Editing a minibinder against a probable Bacillota acetyltransferase

The target, a probable acetyltransferase from Bacillota, or possibly one domain of it: MIKQLVDPTDIRWPQVFDIWLSANIDAHKFIDASYWKEAFPFVKEMLPQAIVYVYEENQEILGFVGLEENNIAGIFVKNNAQGKGIGKQMLKKIKGKYDKLSLSVYVENRRALNFYIKEGFEVVSELIDETGHLEKTMDWKKDSF

The starting design, a 63-residue minibinder: MIEMLRRKMDAKGEQAAERDKRLWKKLIKLHKEIEEAGNPSEEALKEFNRVQAKLVDYLLMIN

Co-folded model of the target and the binder:
């Protein structure tokens, strides 16, 4: 079941934070884990202010999508829950709510890049950020015909 | 938090998105105004927090 976390005091936020940290470390092994751990306190403070949808099954959060306006801050799925279409289900819900979406993804995160390409996102620019790794900005637009 | 956001903005330089550059300039201005006020208003603090939260979402949350 996919639902929005609205209340910043919701008891489920710690599960979301843990997924953010573990999923980023596991997906981005080309970047030192300390990079994510340094950002973690700031993400924990700010993420409840974003638009957050969670995928929940049997009282466990298995993934979430965070948004700021039409920008997907990220789609994150627990490692042991990957390969079950959870990311696609969450993105389908988001595509139902937005006429256009944008995101950034590291090229070396092959799984995520391939997922977004398969889901109809197109690359619009790229740059190398402070980690020294190439990131791509991607857009998606709903068909208006 | 502001120093980590500064490192991100510095690394992107002129290639940073216009949205991010505009928010960053606003954040720096608010930060300075809050530091210079002996007793900053609740609204100034809320606006600073709101802008900072947006930048965290745009810059620190990458796929």
């Amino acid at each position: 079941m996919i639902k929005q976390l609205v209340d910043p005091t919701d008891i489920r936020w710690p599960q979301v934070f843990d997924i953010w940290l573990s999923a980023n470390i596991d997906a981005h092994k080309f970047i030192d884990a300390s990079y994510w751990k340094e950002a973690f306190p700031f993400v924990k403070e700010m993420l409840p202010q974003a638009i957050v949808y969670v995928y929940e099954e049997n009282q466990e959060i298995l993934g979430f999508v965070g948004l700021e306006e039409n920008n997907i801050a990220g789609i994150f799925v627990k490692n042991n829950a990957q390969g079950k279409g959870i990311g696609k289900q969450m993105l389908k819900k988001i595509k139902g709510k937005y006429d256009k979406l944008s995101l950034s993804v590291y090229v070396e995160n092959r799984r995520a890049l391939n997922f977004y390409i398969k889901e109809g996102f197109e690359v619009v620019s790229e740059l190398i950020d402070e980690t020294g790794h190439l990131e791509k900005t991607m857009d998606w637009k709903k068909d208006s015909f | 938090m502001i120093e980590m956001l500064r490192r991100k903005m510095d690394a992107k330089g002129e290639q940073a998105a216009e949205r991010d550059k505009r928010l960053w300039k606003k954040l720096i201005k608010l930060h300075k105004e809050i530091e210079e006020a002996g007793n900053p208003s609740e609204e100034a603090l809320k606006e600073f927090n709101r802008v900072q939260a947006k930048l965290v979402d745009y810059l620190l949350m990458i796929n």

On one side of the site, the target's helices present the nonpolar Trp20, Phe42, Val43, Met46 and Leu47. On the other, its strands carry Ala73 to Phe76 and Ser104 to Tyr106, with the acidic Glu68, Glu69, Asp129, Glu130 and Glu135 nearby. The binder meets this surface with its first and third helices and its C-terminal tail.

All structures here are computed, and every effect rests on a model's score for the interface rather than on a measurement. Each round edits the working design, the best one so far.

Round 1. What does Lys54Asn + Tyr58Met do? Lys54 packs on the target's Glu68 and forms a salt bridge with Glu69, while Tyr58 touches Glu68 and Asn71 and hydrogen-bonds to Glu69. Result: a predicted loss, with no reliable placement of the binder. Removing both a positive charge and a hydroxyl probably leaves this acidic patch poorly matched.

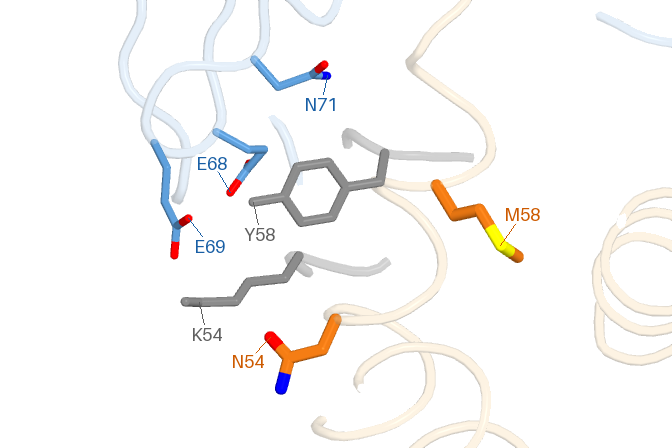
Lys54Asn + Tyr58Met near Glu68, Glu69 and Asn71, with old side chains gray, new ones orange and target residues blue. Only one of the repeated predictions is pictured each time, with dashes for its possible hydrogen bonds; the discussion ignores those that don't recur across predictions.

Round 2. How does Ile62Glu fare? Ile62, in the tail, lies against the target's Ser104 and Tyr106. Result: predicted binding is weaker, and the model cannot settle on a pose. The new carboxylate would sit near the target's Asp129 and Glu135, so repulsion is a likely cause.

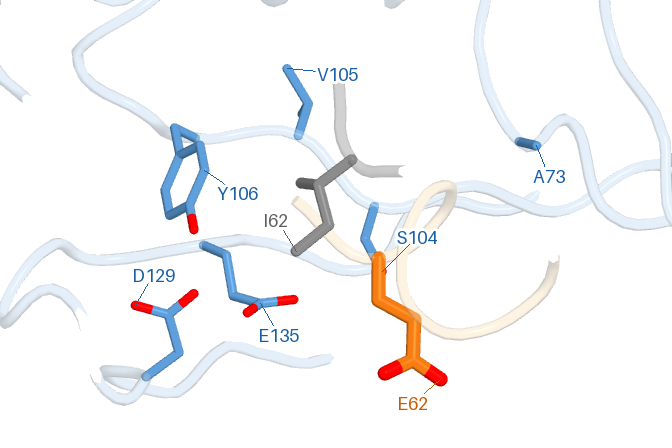
Ile62Glu, laid onto the earlier pose, near Ser104, Tyr106, Asp129 and Glu135.

Round 3. What about Met4Ser + Met61Phe? Met4 rests on the target's Glu38, Ala39 and Phe42, and Met61 on its Val43, Leu47 and Ala73. Result: the variant is inferior by the score, and its placement is uncertain. Serine would give up nonpolar contact, but the two edits cannot be separated here.

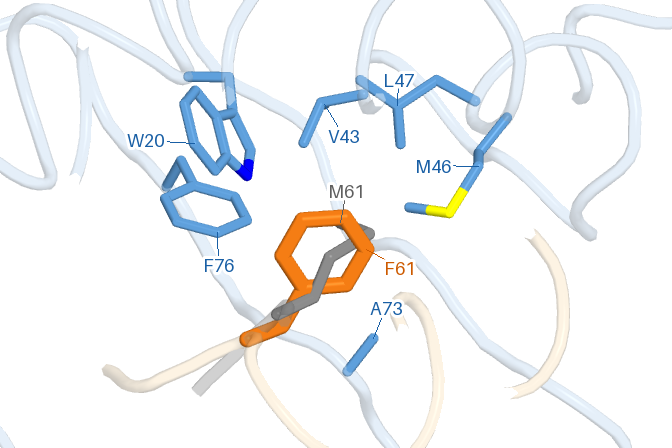
Met61Phe among Trp20, Val43, Leu47, Ala73 and Phe76.

Round 4. Does Ala17Lys matter? Ala17 sits in a binder loop and makes no consistent contact with the target. Result: a predicted gain, and the edit enters the working design. Lys17 reaches the target's Thr137, and the binder's Ile62 picks up Val105. The longer side chain seems to extend the interface across a gap that alanine cannot span.

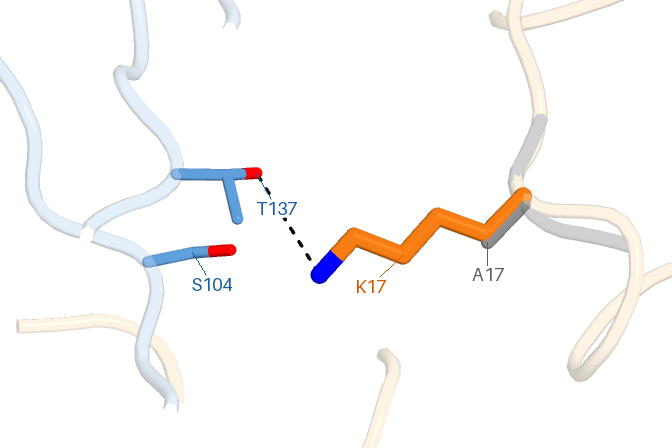
Ala17Lys beside Ser104 and Thr137.

Round 5. What follows from Met4Tyr? Met4, in the first helix, touches the target's Glu38, Ala39 and Phe42. Result: predicted binding is reduced. Tyr4 keeps the same partners, but the binder's Lys8 loses its hydrogen bond to target Tyr35, and Lys12 leaves target Leu127. The ring may shift the helix, at a cost that new contacts from the binder's Lys17 and Leu60 do not repay.

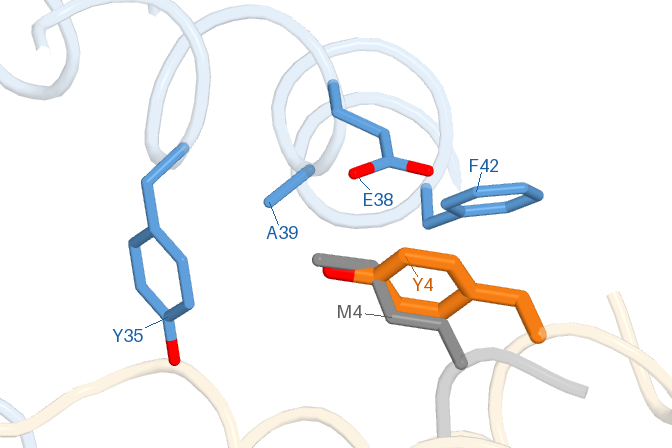
Met4Tyr near Tyr35, Glu38, Ala39 and Phe42.

Round 6. And Met1Tyr? The binder's first residue lies on the target's Phe42 and Met46. Result: a large predicted loss, with no dependable pose. Flexible methionine may fit this nonpolar surface in a way that a rigid ring with a hydroxyl cannot.

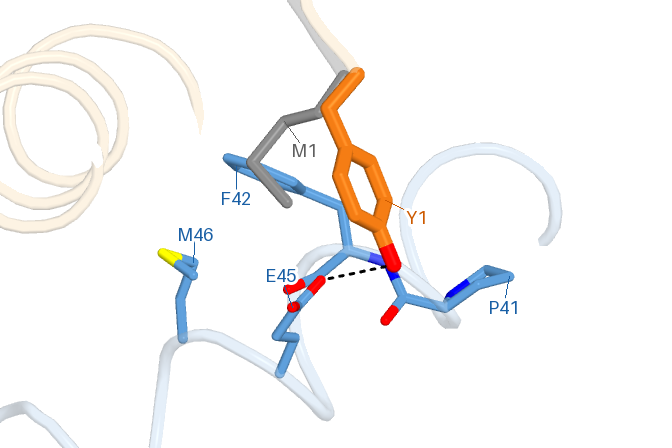
Met1Tyr near Pro41, Phe42, Glu45 and Met46.

Round 7. How does Met4Tyr + Met61Phe compare? Met4 contacts the target's Glu38, Ala39 and Phe42, while Met61 now touches Leu47, Ala73 and Phe76. Result: the pair is inferior by the score. Phe61 adds target Trp20 and Val43 but drops Phe76, and the binder's Ala53 and Val56 lose packing on the target helix. Met4Tyr is already unfavorable alone, so the loss need not come from Phe61.

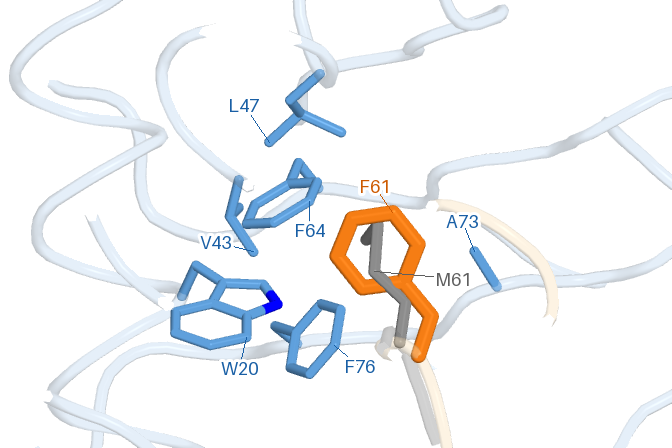
Met61Phe among Trp20, Val43, Leu47, Ala73 and Phe76.

Round 8. What happens with Lys17Arg + Tyr58Gln? Lys17 leans on the target's Thr137, and Tyr58 engages Glu68, Glu69 and Asn71. Result: predicted binding is weaker. Arg17 turns to hydrogen-bond with target Asn71, and Gln58 keeps only Glu68. The binder's Arg19 gains salt bridges to Glu68 and Glu69, apparently too little to make up for what is lost.

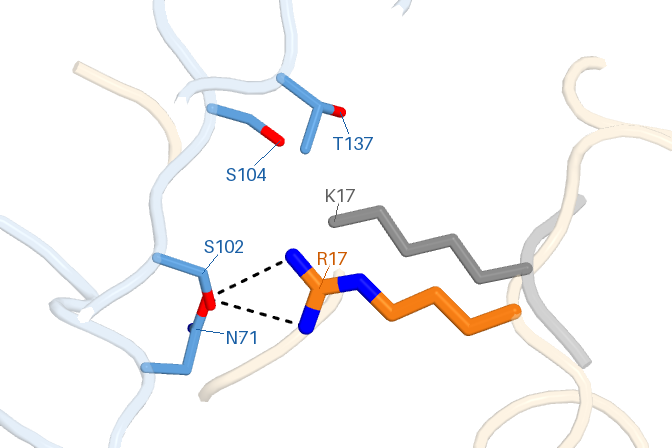
Lys17Arg near Asn71, Ser104 and Thr137.

Round 9. What is the effect of Met4Tyr + Tyr58Trp? Met4 sits against the target's Glu38, Ala39 and Phe42, and Tyr58 against Glu68, Glu69 and Asn71. Result: predicted binding is sharply reduced, and no trustworthy pose emerges. Met4Tyr alone costs less, which suggests that tryptophan, bulkier than tyrosine and lacking its hydroxyl, adds to the damage.

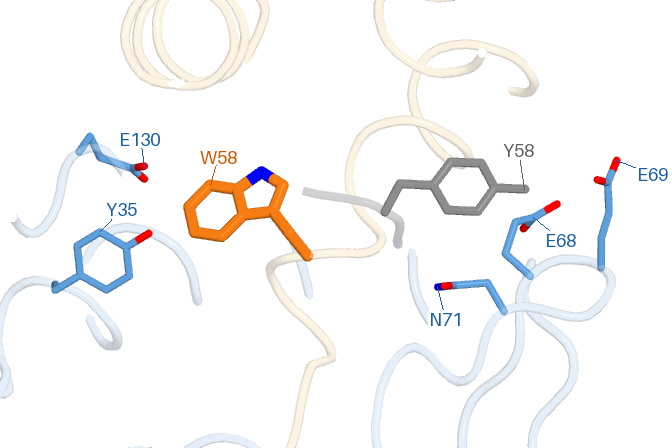
Tyr58Trp, laid onto the earlier pose, near Glu68, Glu69 and Asn71.

Round 10. Where does Tyr58Lys + Leu60Val lead? Tyr58 hydrogen-bonds to the target's Glu69 and packs on Glu68 and Asn71, whereas Leu60 only grazes Trp20, Trp36 and Phe42. Result: a large predicted loss, leaving the binder's position unresolved. Lysine suits the local charge but lacks the ring, and valine is shorter and less at home in a helix than leucine. Either could be responsible.

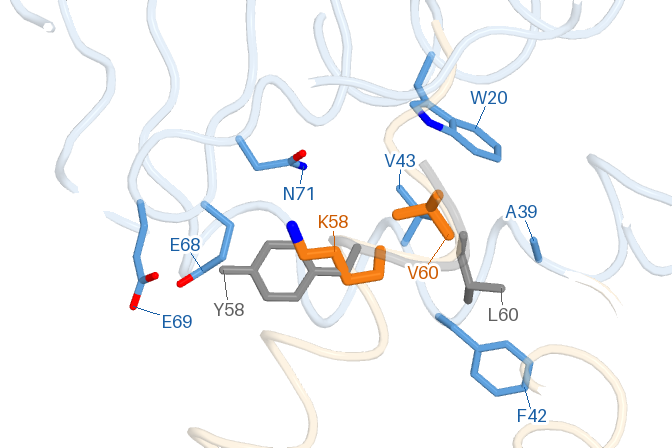
Tyr58Lys + Leu60Val, laid onto the earlier pose, near Trp20, Phe42, Glu68, Glu69 and Asn71.

Round 11. What does Val56Phe + Asp57Ile change? Val56 touches the target's Val43 and Met46, and Asp57 lies against the like-charged Glu68. Result: predicted binding is stronger, and both edits are carried forward. Phe56 adds target Phe42, Ile57 packs on Ala50 and Glu68, and the binder's Leu60, Met61 and Ile62 gain contacts too. Fuller nonpolar packing and relief of repulsion are both plausible causes.

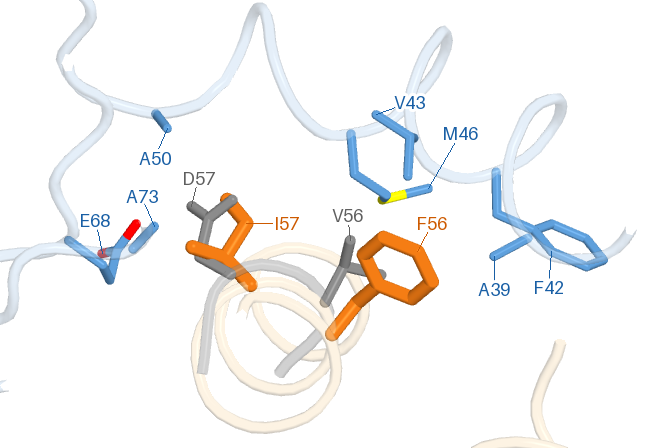
Val56Phe + Asp57Ile near Phe42, Val43, Met46, Ala50 and Glu68.

Round 12. How about Ile57Phe + Tyr58Arg? Ile57 contacts the target's Ala50 and Glu68, and Tyr58 its Glu68, Glu69 and Asn71. Result: the variant is inferior by the score. Phe57 adds target Met46 and Leu47, and Arg58 forms a salt bridge with Glu68 but gives up Glu69 and Asn71. The binder's Lys8, Lys17 and Leu60 also lose contacts, so a shifted fit may outweigh the new salt bridges here and elsewhere.

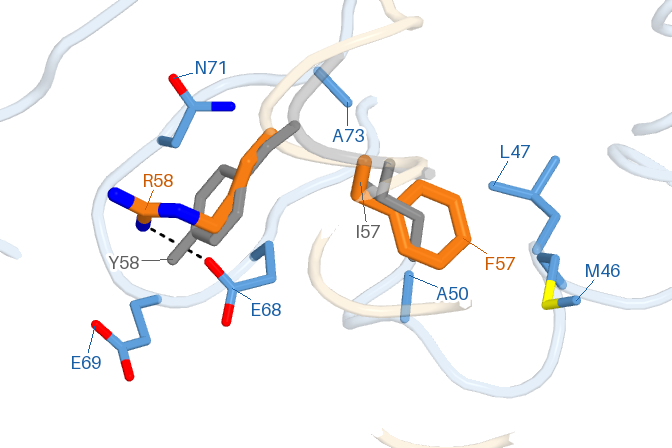
Ile57Phe + Tyr58Arg near Met46, Leu47, Ala50, Glu68 and Asn71.

Round 13. What comes of Met61Phe + Asn63Gln? Met61 now touches the target's Trp20 and Ala73. The terminal Asn63 packs on target Val105 and Tyr116 and hydrogen-bonds to His28, Ile75, Ser104, Tyr106 and Tyr116, largely through backbone atoms. Result: predicted binding is improved, and the working design takes both edits. Phe61 fills the pocket lined by target Trp20, Val43, Leu47, Ala73 and Phe76. Gln63 keeps most of the hydrogen bonds and adds packing on Ala73 and Gly74. The tail appears better seated, though neither edit can be credited alone.

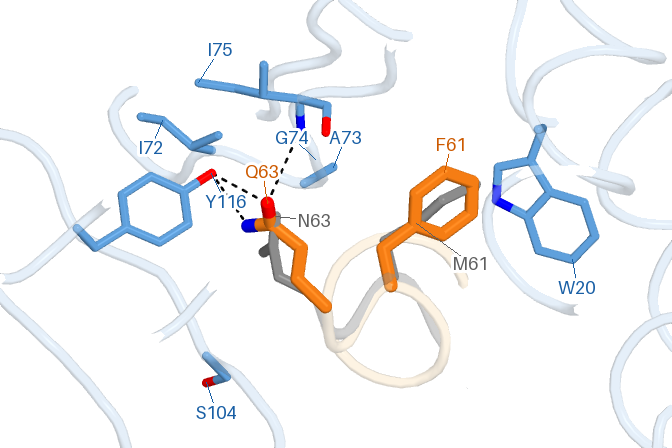
Met61Phe + Asn63Gln near Trp20, Ala73, Gly74, Ile75, Ser104 and Tyr116.

Round 14. How does Gln15Leu + Gln63Leu do? Gln15 touches the target's Leu127, and Gln63 holds the tail's hydrogen-bond network. Result: predicted binding is much weaker. Leu15 retains Leu127, but Leu63 loses the network and packs only on target Phe76. That makes the missing terminal amide the likelier cause.

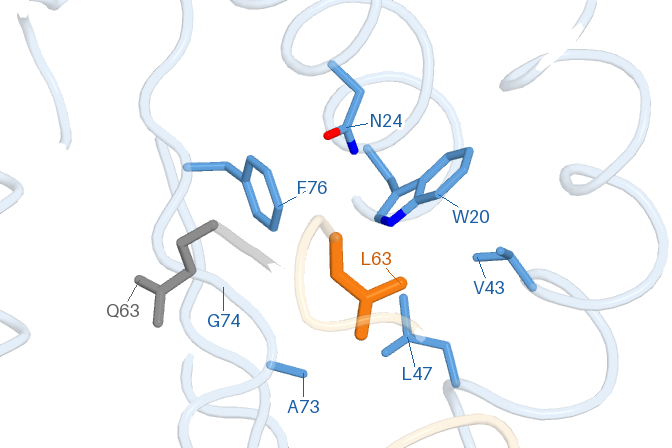
Gln63Leu, with the old binder laid onto the new pose, near Trp20, Ala73, Gly74 and Phe76.

Round 15. What about Phe61Met + Gln63Gly? Phe61 occupies the target's pocket by Trp20, and Gln63 bonds to the neighboring strands and Tyr116. Result: a predicted loss. Met61 moves onto target Ser104 to Tyr106 and Glu135, roughly where the binder's Ile62 had been, and Gly63 makes only glancing contact. The tail seems to slip out of register without these side chains.

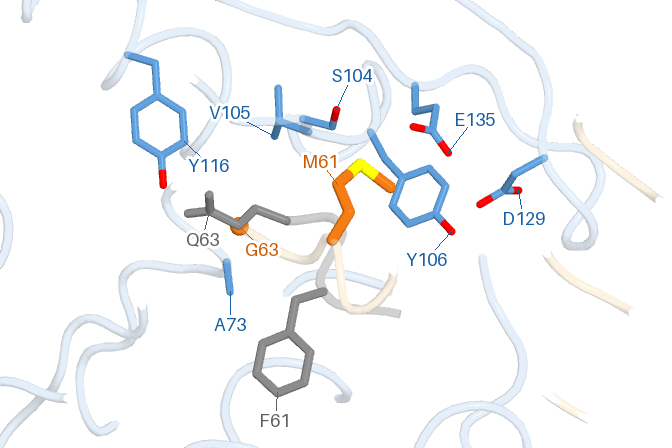
Phe61Met + Gln63Gly near Ala73, Ser104, Tyr106, Tyr116 and Glu135.

Round 16. What does Met4Tyr do in the present working design? Met4 now touches only the target's Phe42. Result: predicted binding is essentially unchanged, and Met4 stays. Tyr4 also contacts just Phe42. With this position less engaged than in round 5, the ring may have less to disturb.

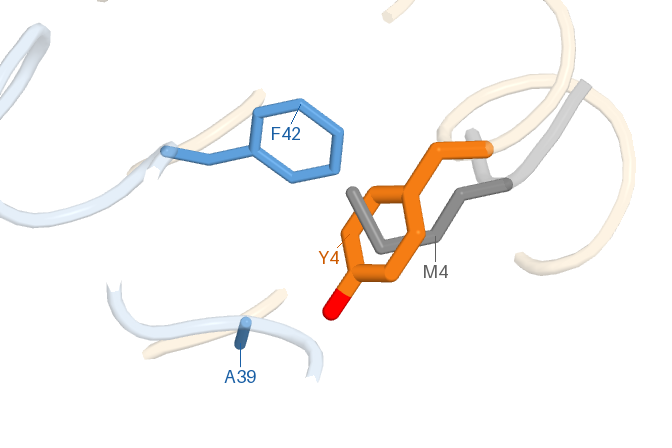
Met4Tyr beside Ala39 and Phe42.

Round 17. How does Lys17Glu + Arg19Asp fare? Lys17 packs on the target's Thr137, while Arg19 just brushes Asn71. Result: predicted binding is reduced. Neither new residue holds a contact, and the binder's Lys12 loses target Leu127 and its salt bridge to Glu135. Two charge reversals probably make the binder a poorer match for this acidic surface.

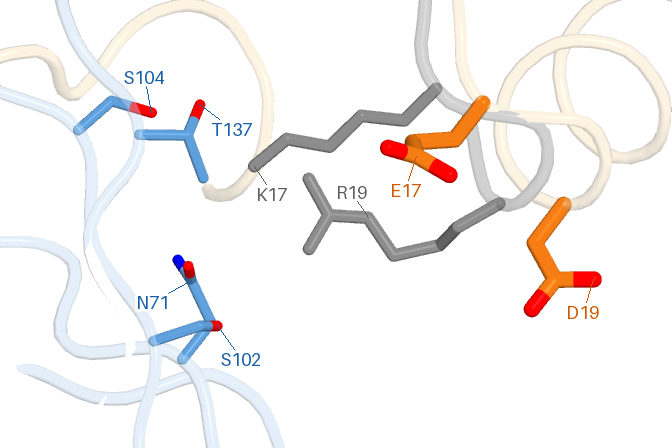
Lys17Glu + Arg19Asp near Asn71, Ser104 and Thr137.

Round 18. Does Lys12Arg make a difference? Lys12 packs on the target's Leu127 and forms a salt bridge with Glu135. Result: the variant is superior by the score and becomes the working design. Arg12 pairs with target Asp129, Glu130 and Glu135. Its broad guanidinium group can serve several carboxylates, which seems to outweigh lost packing on Leu127 and the loss of binder Tyr58's hydrogen bond to Glu69.

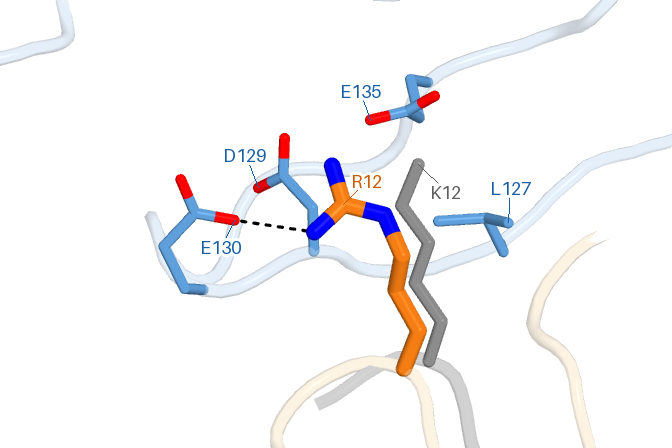
Lys12Arg near Leu127, Asp129, Glu130 and Glu135.

Round 19. What does Ile62Lys do? Ile62 lies on the target's Ser104, Val105, Tyr106 and Glu135. Result: predicted binding is about the same, so Ile62 is retained. Lys62 keeps most of that packing and forms salt bridges with target Asp129 and Glu135. However, the binder's Arg12 loses Asp129 and Gln63 loses its hydrogen bond to Tyr116, so the changes may cancel.

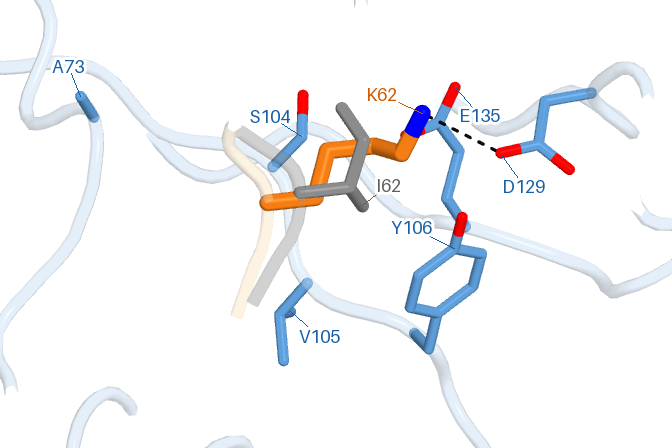
Ile62Lys near Ser104, Val105, Tyr106, Asp129 and Glu135.

The best design overall comes from round 18 and carries Lys12Arg + Ala17Lys + Val56Phe + Asp57Ile + Met61Phe + Asn63Gln. Its predicted binding is far stronger than the starting design's, and its interface is modelled with confidence.

Its sequence: MIEMLRRKMDARGEQAKERDKRLWKKLIKLHKEIEEAGNPSEEALKEFNRVQAKLFIYLLFIQ

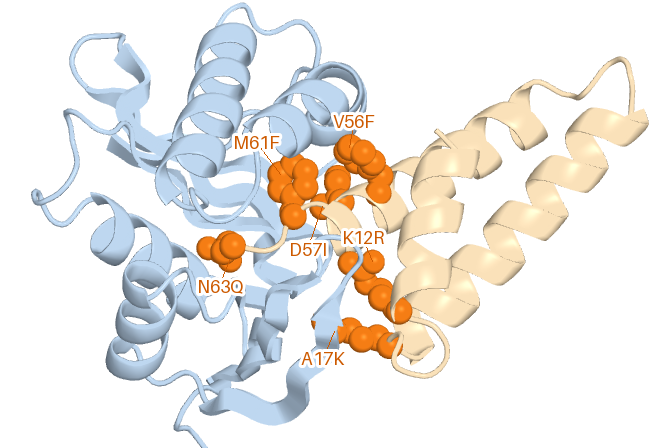
The final complex, with the target pale blue, the binder pale orange and side chains that differ from the start as orange spheres.

So what does this target want from a binder? The predictions favor nonpolar side chains against its helices: Met1 and Phe56 on the target's Phe42 and Met46, Ile57 on Ala50, and Phe61 in the pocket by Trp20. They also favor an amide at binder position 63, in a tail that hydrogen-bonds to the target's strands. The gains at 56, 57, 61 and 63 come from paired edits, so individual shares are unknown.

Near the target's acidic residues and strands, the predictions favor well-placed positive side chains: Arg12 at Asp129, Glu130 and Glu135, and Lys17 at Ser104 and Thr137. Lys54 and Tyr58 look worth keeping beside target Glu68 and Glu69. Every variant that replaces Tyr58 is a predicted loss, although each carries a second edit. Binder position 62 accepts isoleucine or lysine.

The predictions argue against glutamate at 62 and, less directly, against acidic residues at 17, 19 and 57 and leucine or glycine at 63. Tyrosine is strongly disfavored at position 1 and neutral at best at position 4. An added ring or salt bridge seems to help only when the rest of the interface stays largely in place.